User: The target is the 8-oxo-dGTP diphosphatase YtkD: MEFHDHAGNKVVLTLNDQPDSDNKHVLIITNYNGKYLLTHNKFRGVEFPGGKVEQEETSLEAAKRELYEETGGIIDTIRYIGTYTVYAEKPFKKDVYYAQIKHIEEQDDYMETNGPVIVTTLDEVAESDKSFILKDDCVNYIVERLQKDGEYDVQ

The starting minibinder is: QEILKQDFTAEEAIALLKILQKAYQELYRVWEETVAREGKESAAAKAIEGTLDFIEIASMELYYQEENN

Here is the predicted structure of the unmutated complex.
């Protein structure tokens, strides 16, 4: 499927069964008891957790680590959704996961974020606080599909 | 546009992202006040919207540069 980001770059969502070993980033669409578990990034605003895959780390390991670091979230279930590709000057690829969260552990340090933001609907996030990632059409498409599948309490 | 056609160090990119985020939030507040006073279709409100869009695009380009480093 094709989309465009706010800068006009082409964005392609590929619905794959497994992560691509060449992808260097992860994005985790979260579900905490039918609600959204977001993080407040210090430099971008409120968004779904994510980040770079580190040396000697699998994509799945990175997804679990980034979620925990940024929100304290402990995964109940997690599944791969697909590859998010932005065709900027250099192509930028993310593995996208959907995770159900069973527990949130309070942390002393949430790294590059100010920790968890739990909302019943994404509209509860003030527009001025939303990162461009949270406003992305491709991300919204994925969330809308999950909403239609009944994953969240409010549509 | 080729607004960010230059190599920033990681420290420079982080500093610029912080400045842009702060500017975005303050300008968004001014935009809300302008809309309340003059309406969302006013020339002033549309000019501020354009500036907000520009800041967001610059932030996206810095993010992509940083993440591809």
């Amino acid at each position: 499927m094709e989309f465009h980001d706010h800068a006009g770059n082409k964005v392609v969502l590929t619905l794959n069964d497994q992560p691509d070993s060449d992808n260097k980033h992860v994005l985790i669409i979260t579900n905490y008891n039918g609600k959204y578990l977001l993080t407040h990034n210090k430099f971008r605003g409120v968004e779904f957790p994510g980040g770079k895959v580190e040396q000697e780390e699998t994509s799945l390991e990175a997804a679990k680590r980034e979620l925990y670091e940024e929100t304290g979230g402990i995964i109940d279930t997690i599944r791969y959704i697909g590859t998010y590709t932005v065709y900027a000057e250099k192509p930028f690829k993310k593995d996208v996961y959907y995770a159900q969260i069973k527990h949130i552990e309070e942390q002393d340090d949430y790294m590059e974020t100010n920790g968890p933001v739990i909302v019943t609907t994404l509209d509860e996030v003030a527009e001025s606080d939303k990162s461009f990632i949270l406003k992305d059409d491709c991300v919204n498409y994925i969330v809308e599909r999950l909403q239609k599948d009944g994953e969240y309490d409010v549509q | 546009q080729e607004i960010l056609k230059q190599d920033f160090t990681a420290e420079e990119a982080i500093a610029l992202l912080k400045i842009l985020q702060k500017a975005y939030q303050e300008l968004y507040r001014v935009w809300e006040e302008t809309v309340a006073r003059e309406g969302k279709e006013s020339a002033a409100a549309k000019a501020i919207e354009g500036t907000l869009d520009f800041i967001e695009i610059a932030s996206m380009e810095l993010y992509y540069q940083e993440e591809n480093n």

Advisor: All structures and binding effects here are computed predictions, not experimental findings.

User: Is a mutant with the binder changes Y63→W and E67→S predicted to bind less well than the start, our first reference?

Advisor: Yes, far less well. In the reference, Y63 on helix 2 lies against the target's R44, F92, F132 and I133 and hydrogen-bonds to its K94, while the binder's E67 hydrogen-bonds to target H25. The mutant cannot be placed reliably, so neither change can be singled out.

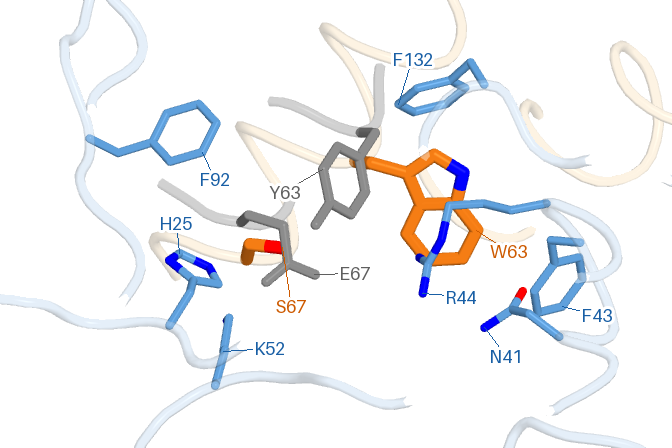
Y63→W and E67→S, with old side chains gray, new ones orange, and target residues including H25, F92 and F132 blue. In every panel, a dashed line is a polar contact in that particular model; the text follows the consensus of the predictions, so the two can differ.

User: If Q21→L and M60→V were the only differences, would predicted binding stay the same?

Advisor: No, it would rise greatly, and this mutant becomes the reference. On helix 1, L21 keeps glutamine's contacts with the target's F43 and R44 and adds G45. The binder's smaller V60 keeps target A7 and F132 but gives up D5 and H6. Leucine plausibly suits the nonpolar ring of F43 better, though the two changes are not separated here.

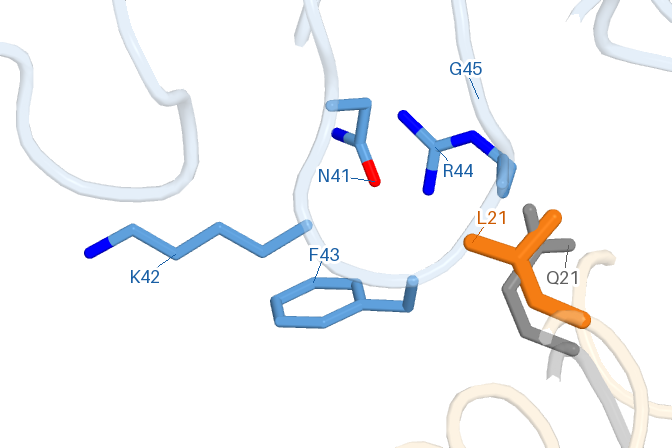
Q21→L beside the target's F43, R44 and G45.

User: Is V60→E with E67→D an upgrade?

Advisor: No, it is a large predicted downgrade, with no dependable binding arrangement. Glutamate would bring a charge to the target's nonpolar A7 and F132, and the shorter aspartate might fall short of its H25. Either could be responsible.

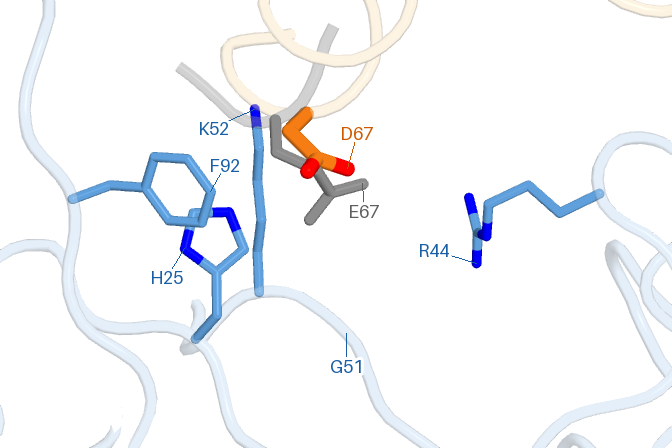
E67→D near the target's H25, K52 and F92.

User: Do E61→K and Y64→F make the association less stable?

Advisor: Yes, much less stable in the prediction. The binder's E61 only grazes target A7, whereas its Y64 hydrogen-bonds to the target's D5 and rests on V86 and F92. Phenylalanine lacks the hydroxyl for that bond, which may matter, but the mutant's placement is uncertain and the charge reversal could contribute.

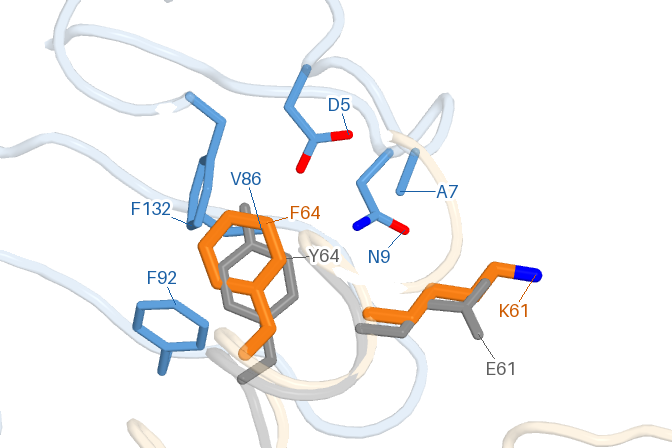
Y64→F and E61→K with the target's D5, A7, V86 and F92.

User: Does the mutant with E2→R and E67→V bind less well?

Advisor: No, it is predicted to bind better, and both changes carry forward. The binder's loop residue E2 sits near the like-charged target E89, and arginine turns that likely repulsion into a salt bridge. Binder V67 loses the side-chain hydrogen bond to target H25 and the contact with K52, but keeps its backbone bond to H25 and still touches H25 and F92.

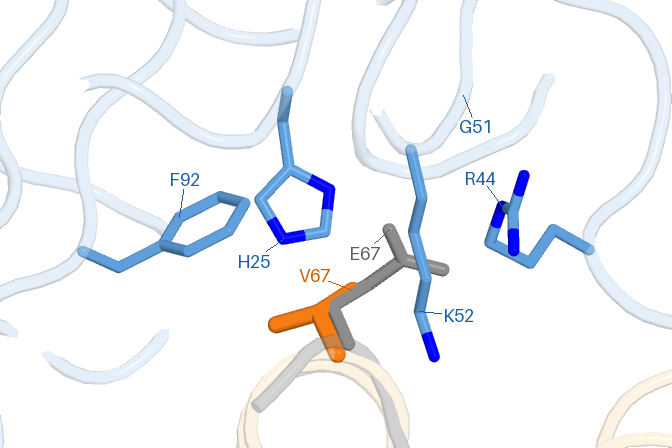
E67→V beside the target's H25, K52 and F92.

User: With only Y63→K and Y64→I, would binding remain the same?

Advisor: No, it is expected to fall sharply. No trustworthy structure of the complex emerges. Both rings that meet the target's F92 are gone, along with the hydroxyls that bond to its K94 and D5, and lysine might also be repelled by the target's R44 and K94.

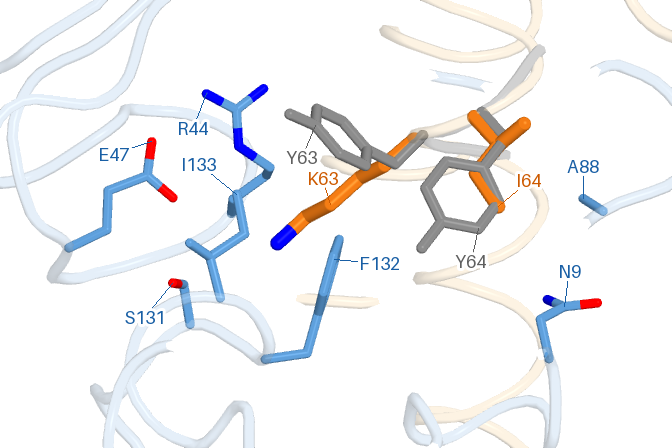
Y63→K and Y64→I laid onto the earlier design's pose, near the target's R44, F132 and I133.

User: Is L17→Y with Y28→N an upgrade over the reference?

Advisor: No, the prediction is a large downgrade. On helix 1, Y17 touches target F43 just as leucine does, but the smaller N28 keeps only S128 of the target's E127 and S128. The binder's L21 also loses target R44 and G45, and its Y24 loses S128, suggesting that this helix sits less snugly.

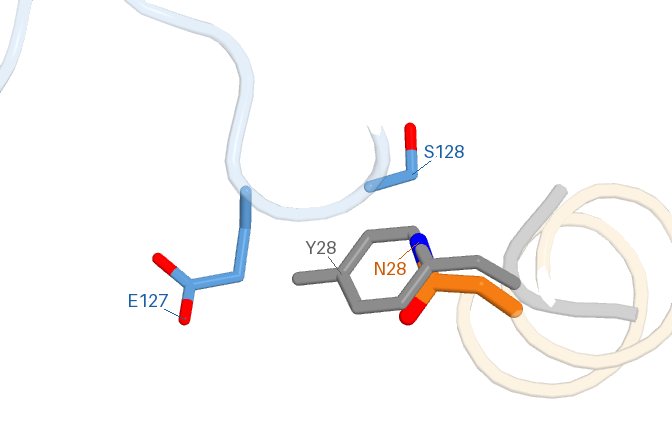
Y28→N beside the target's E127 and S128.

User: Do Y63→E and V67→M destabilize the association?

Advisor: Yes, the modelled association is far less stable. Binder E63 merely brushes the target's R44 and F132, losing tyrosine's broad packing and its bond to K94, and binder Y24 loses its bond to target K135. M67 adds a contact with target K94, so the missing ring seems the likelier cause.

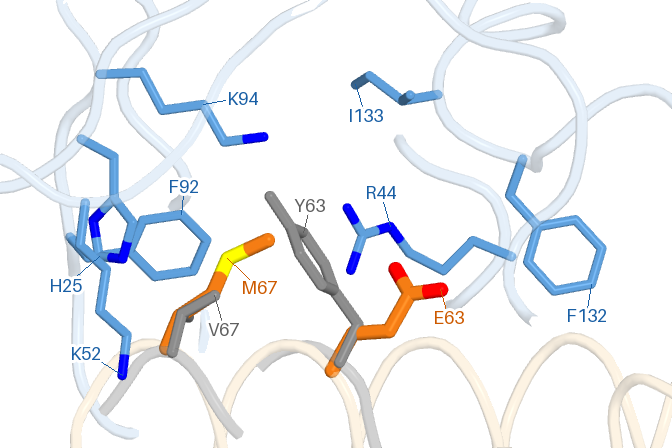
Y63→E and V67→M among the target's H25, R44, F92, K94 and F132.

User: Does the mutant with A44→R and G50→A bind less well?

Advisor: No, about as well in the prediction, so the reference stays. Neither helix 2 position makes a lasting contact with the target before or after, which probably explains the tolerance.

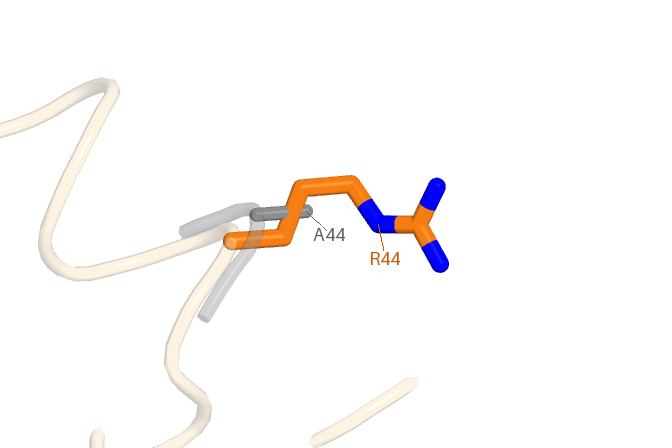
A44→R, with no target residue close enough to be drawn.

User: If E56→D and S59→R were the only differences, would binding remain the same?

Advisor: Yes, predicted binding is about the same, and neither is kept. Binder D56 preserves the salt bridge to target K135 but loses H6. Binder R59 trades packing against target F132 for a hydrogen bond to the backbone of R44, while approaching the like-charged K135. Gains and losses may cancel.

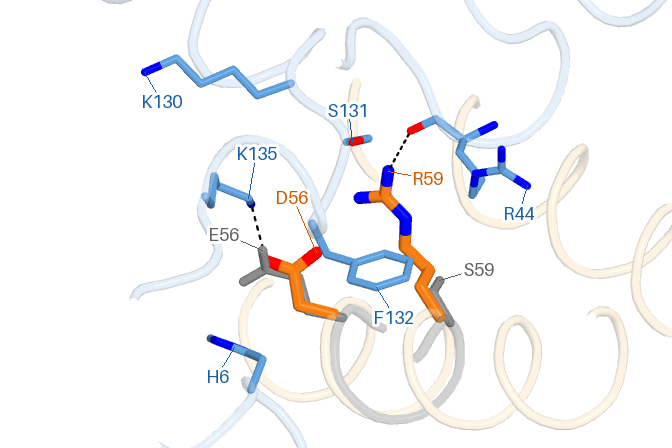
E56→D and S59→R near the target's H6, R44, F132 and K135.

User: Is L17→M with Y64→K an upgrade?

Advisor: No, it is a steep predicted downgrade, and the mutant's contacts cannot be read with confidence. In the reference, L17 touches target F43, and Y64 engages the target's D5, V86 and F92. Replacing that ring with a flexible, charged chain is the more drastic change, and so the likelier culprit.

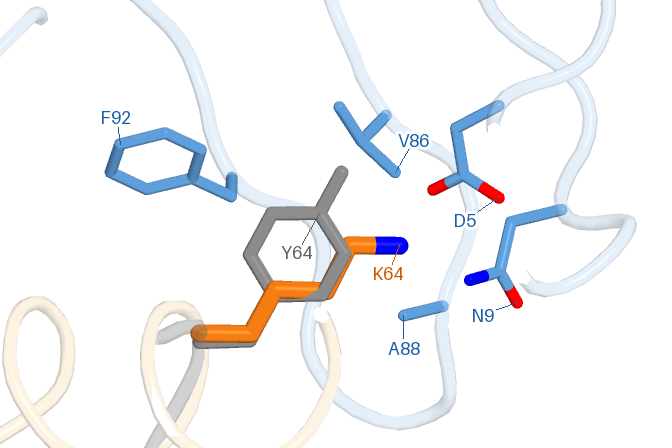
Y64→K laid onto the earlier design's pose, by the target's D5, V86 and F92.

User: Does L17→M with E49→K make the association less stable?

Advisor: No, it is computed to be more stable, and this becomes the reference. Binder M17 touches target F43 as leucine does, and position 49 has no steady target contact either way, so the contacts do not explain the gain. The result does point to Y64→K as the previous mutant's problem.

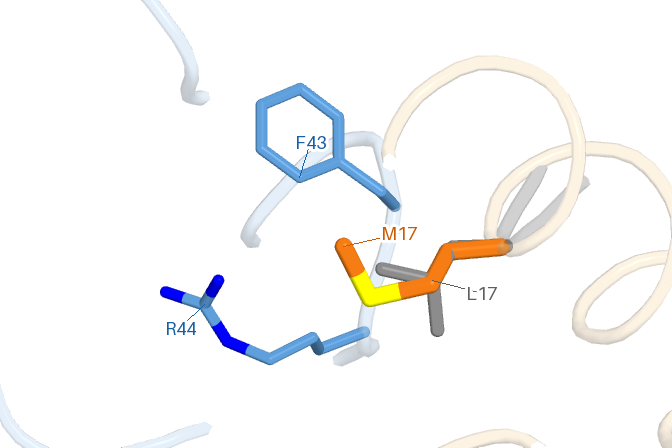
L17→M beside the target's F43 and R44.

User: Does the mutant with K18→E and V60→M bind less well?

Advisor: No, it is predicted to bind about as well, and the reference stands. Binder position 18 touches target F43 with either charge. M60 regains the target's D5 and H6, while binder S59 loses F132. Since restoring methionine seems to cost little, Q21→L probably supplies the earlier gain.

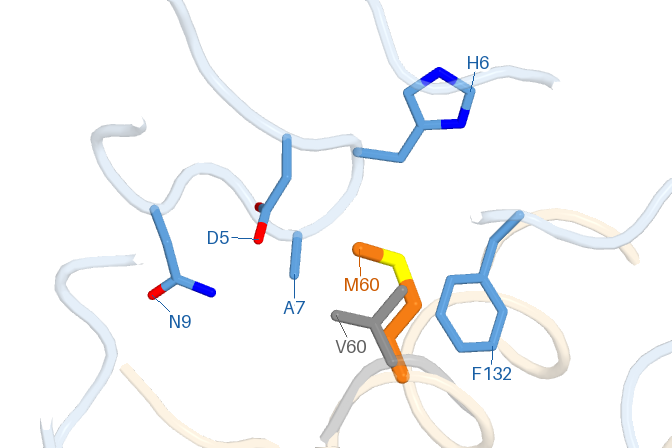
V60→M near the target's D5, H6, A7 and F132.

User: Would binding remain the same with just Y28→K and N68→Q?

Advisor: No, modelled binding drops greatly. Binder K28 touches target S128 but not E127, and binder Y24 loses S128. At the end of helix 2, Q68 stays against target K90 and adds a hydrogen bond to its backbone, so suspicion falls mainly on the lost tyrosine.

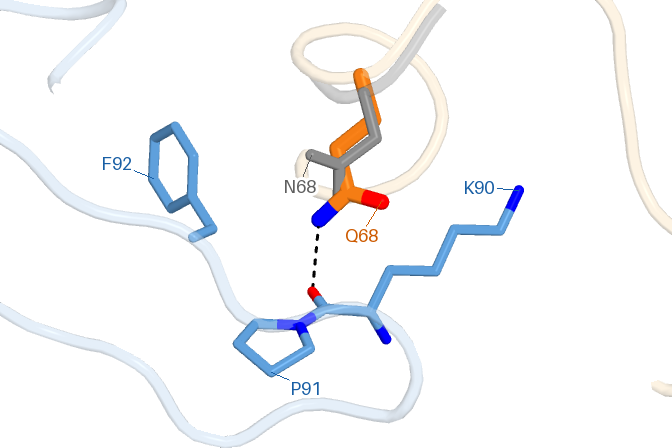
N68→Q beside the target's K90, P91 and F92.

User: Is Y28→N with E66→G an upgrade?

Advisor: No, it is a large predicted downgrade. Binder N28 loses target E127 and hardly reaches S128, while G66 gives up a salt bridge and a backbone hydrogen bond to target K52. The binder's I14 and M17 also come off target F43. Glycine may loosen the helix too, so both changes could hurt.

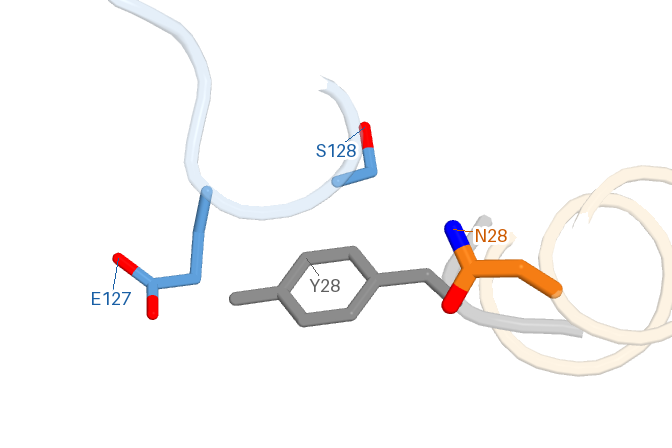
Y28→N with the target's E127 and S128.

User: Do L21→A and E56→D make the association less stable?

Advisor: Yes, far less stable by prediction. Leucine covers the target's F43, R44 and G45, whereas alanine scarcely reaches F43. Binder D56 keeps the bridge to target K135 and is tolerated alongside S59→R, so the lost bulk at position 21 is the probable cause.

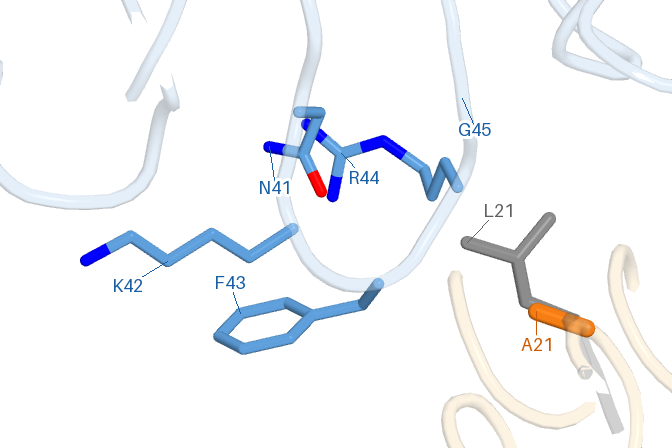
L21→A beside the target's F43, R44 and G45.

User: Does the mutant with K18→M and L21→Y bind less well?

Advisor: No, expected binding is about equal, and the reference is unchanged. Binder Y21 keeps leucine's contacts, reaches target D129 and hydrogen-bonds to target H40, while M18 adds target K42. There seems to be room for a ring, although the extra contacts bring no evident benefit.

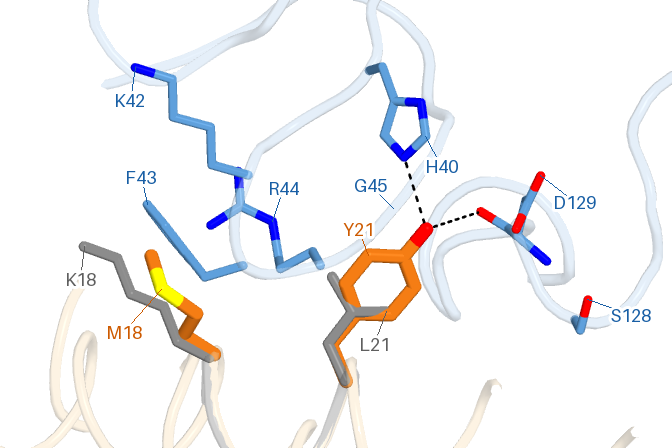
L21→Y and K18→M among the target's H40, K42, F43 and D129.

User: If only W31→Y and V60→I differed, would binding remain the same?

Advisor: Yes, roughly the same in the prediction, so neither carries forward. Position 31 on helix 1 has no persistent target contact with either ring. Binder I60 keeps the target's A7 and F132 and adds H6, consistent with a site that accepts several nonpolar shapes.

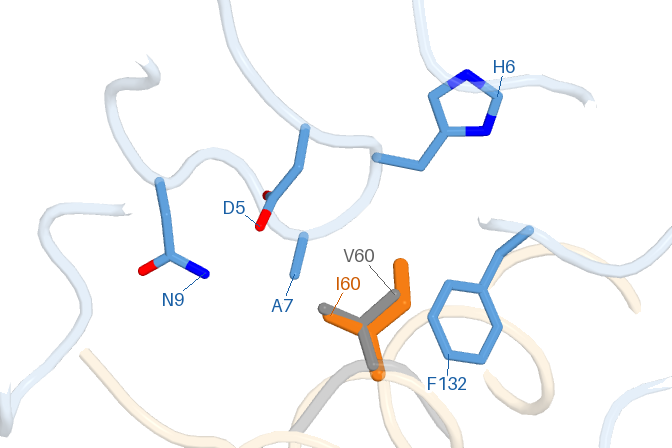
V60→I near the target's H6, A7 and F132.

User: Is L21→K with V67→S an upgrade?

Advisor: No, it is a predicted downgrade. Binder K21 still lies along the target's F43 and R44 and hydrogen-bonds to the backbones of its R44, S128 and K130, but loses G45. Binder S67 keeps target H25 and loses F92. The new polar bonds apparently fail to repay the lost nonpolar packing.

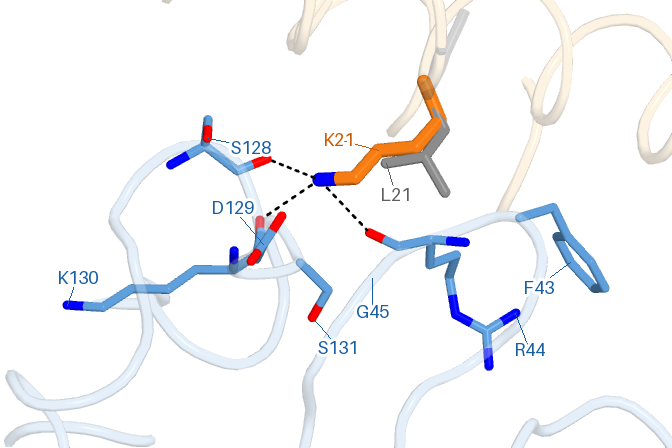
L21→K among the target's F43, R44, S128 and K130.

User: Which design comes out best, and what does this target want from a binder?

Advisor: The best carries E2→R, L17→M, Q21→L, E49→K, M60→V and E67→V. It is predicted to bind far better than the start, with a confidently modelled interface.

Its sequence is: QRILKQDFTAEEAIALMKILLKAYQELYRVWEETVAREGKESAAAKAIKGTLDFIEIASVELYYQEVNN

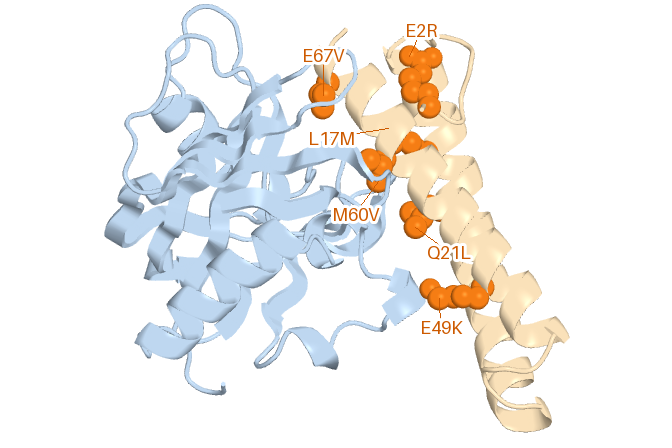
The whole final complex, with the target pale blue, the binder pale orange and the side chains that differ from the start as orange spheres.

Because the changes come in pairs, preferences at single positions are inferences. On helix 2, the predictions favor tyrosines at 63 and 64, whose rings meet the target's V86, F92, F132 and I133 and whose hydroxyls can bond to its K94 and D5. They favor valine, isoleucine or methionine at binder position 60, and accept valine at 67 against the target's H25 and F92.

On helix 1, they favor a bulky, uncharged side chain at 21, leucine or tyrosine, joining I14, M17 and K18 around the target's F43. They also favor tyrosine at 28 against the target's E127 and S128. Complementary charges complete the interface, with binder R2, E56 and E66 facing target E89, K135 and K52 respectively.

The predictions argue against replacing the binder's Y28, Y63 or Y64, even with another ring at 63 or 64. They also argue against shrinking or charging position 21, putting an acid at 60, or introducing glycine at 66.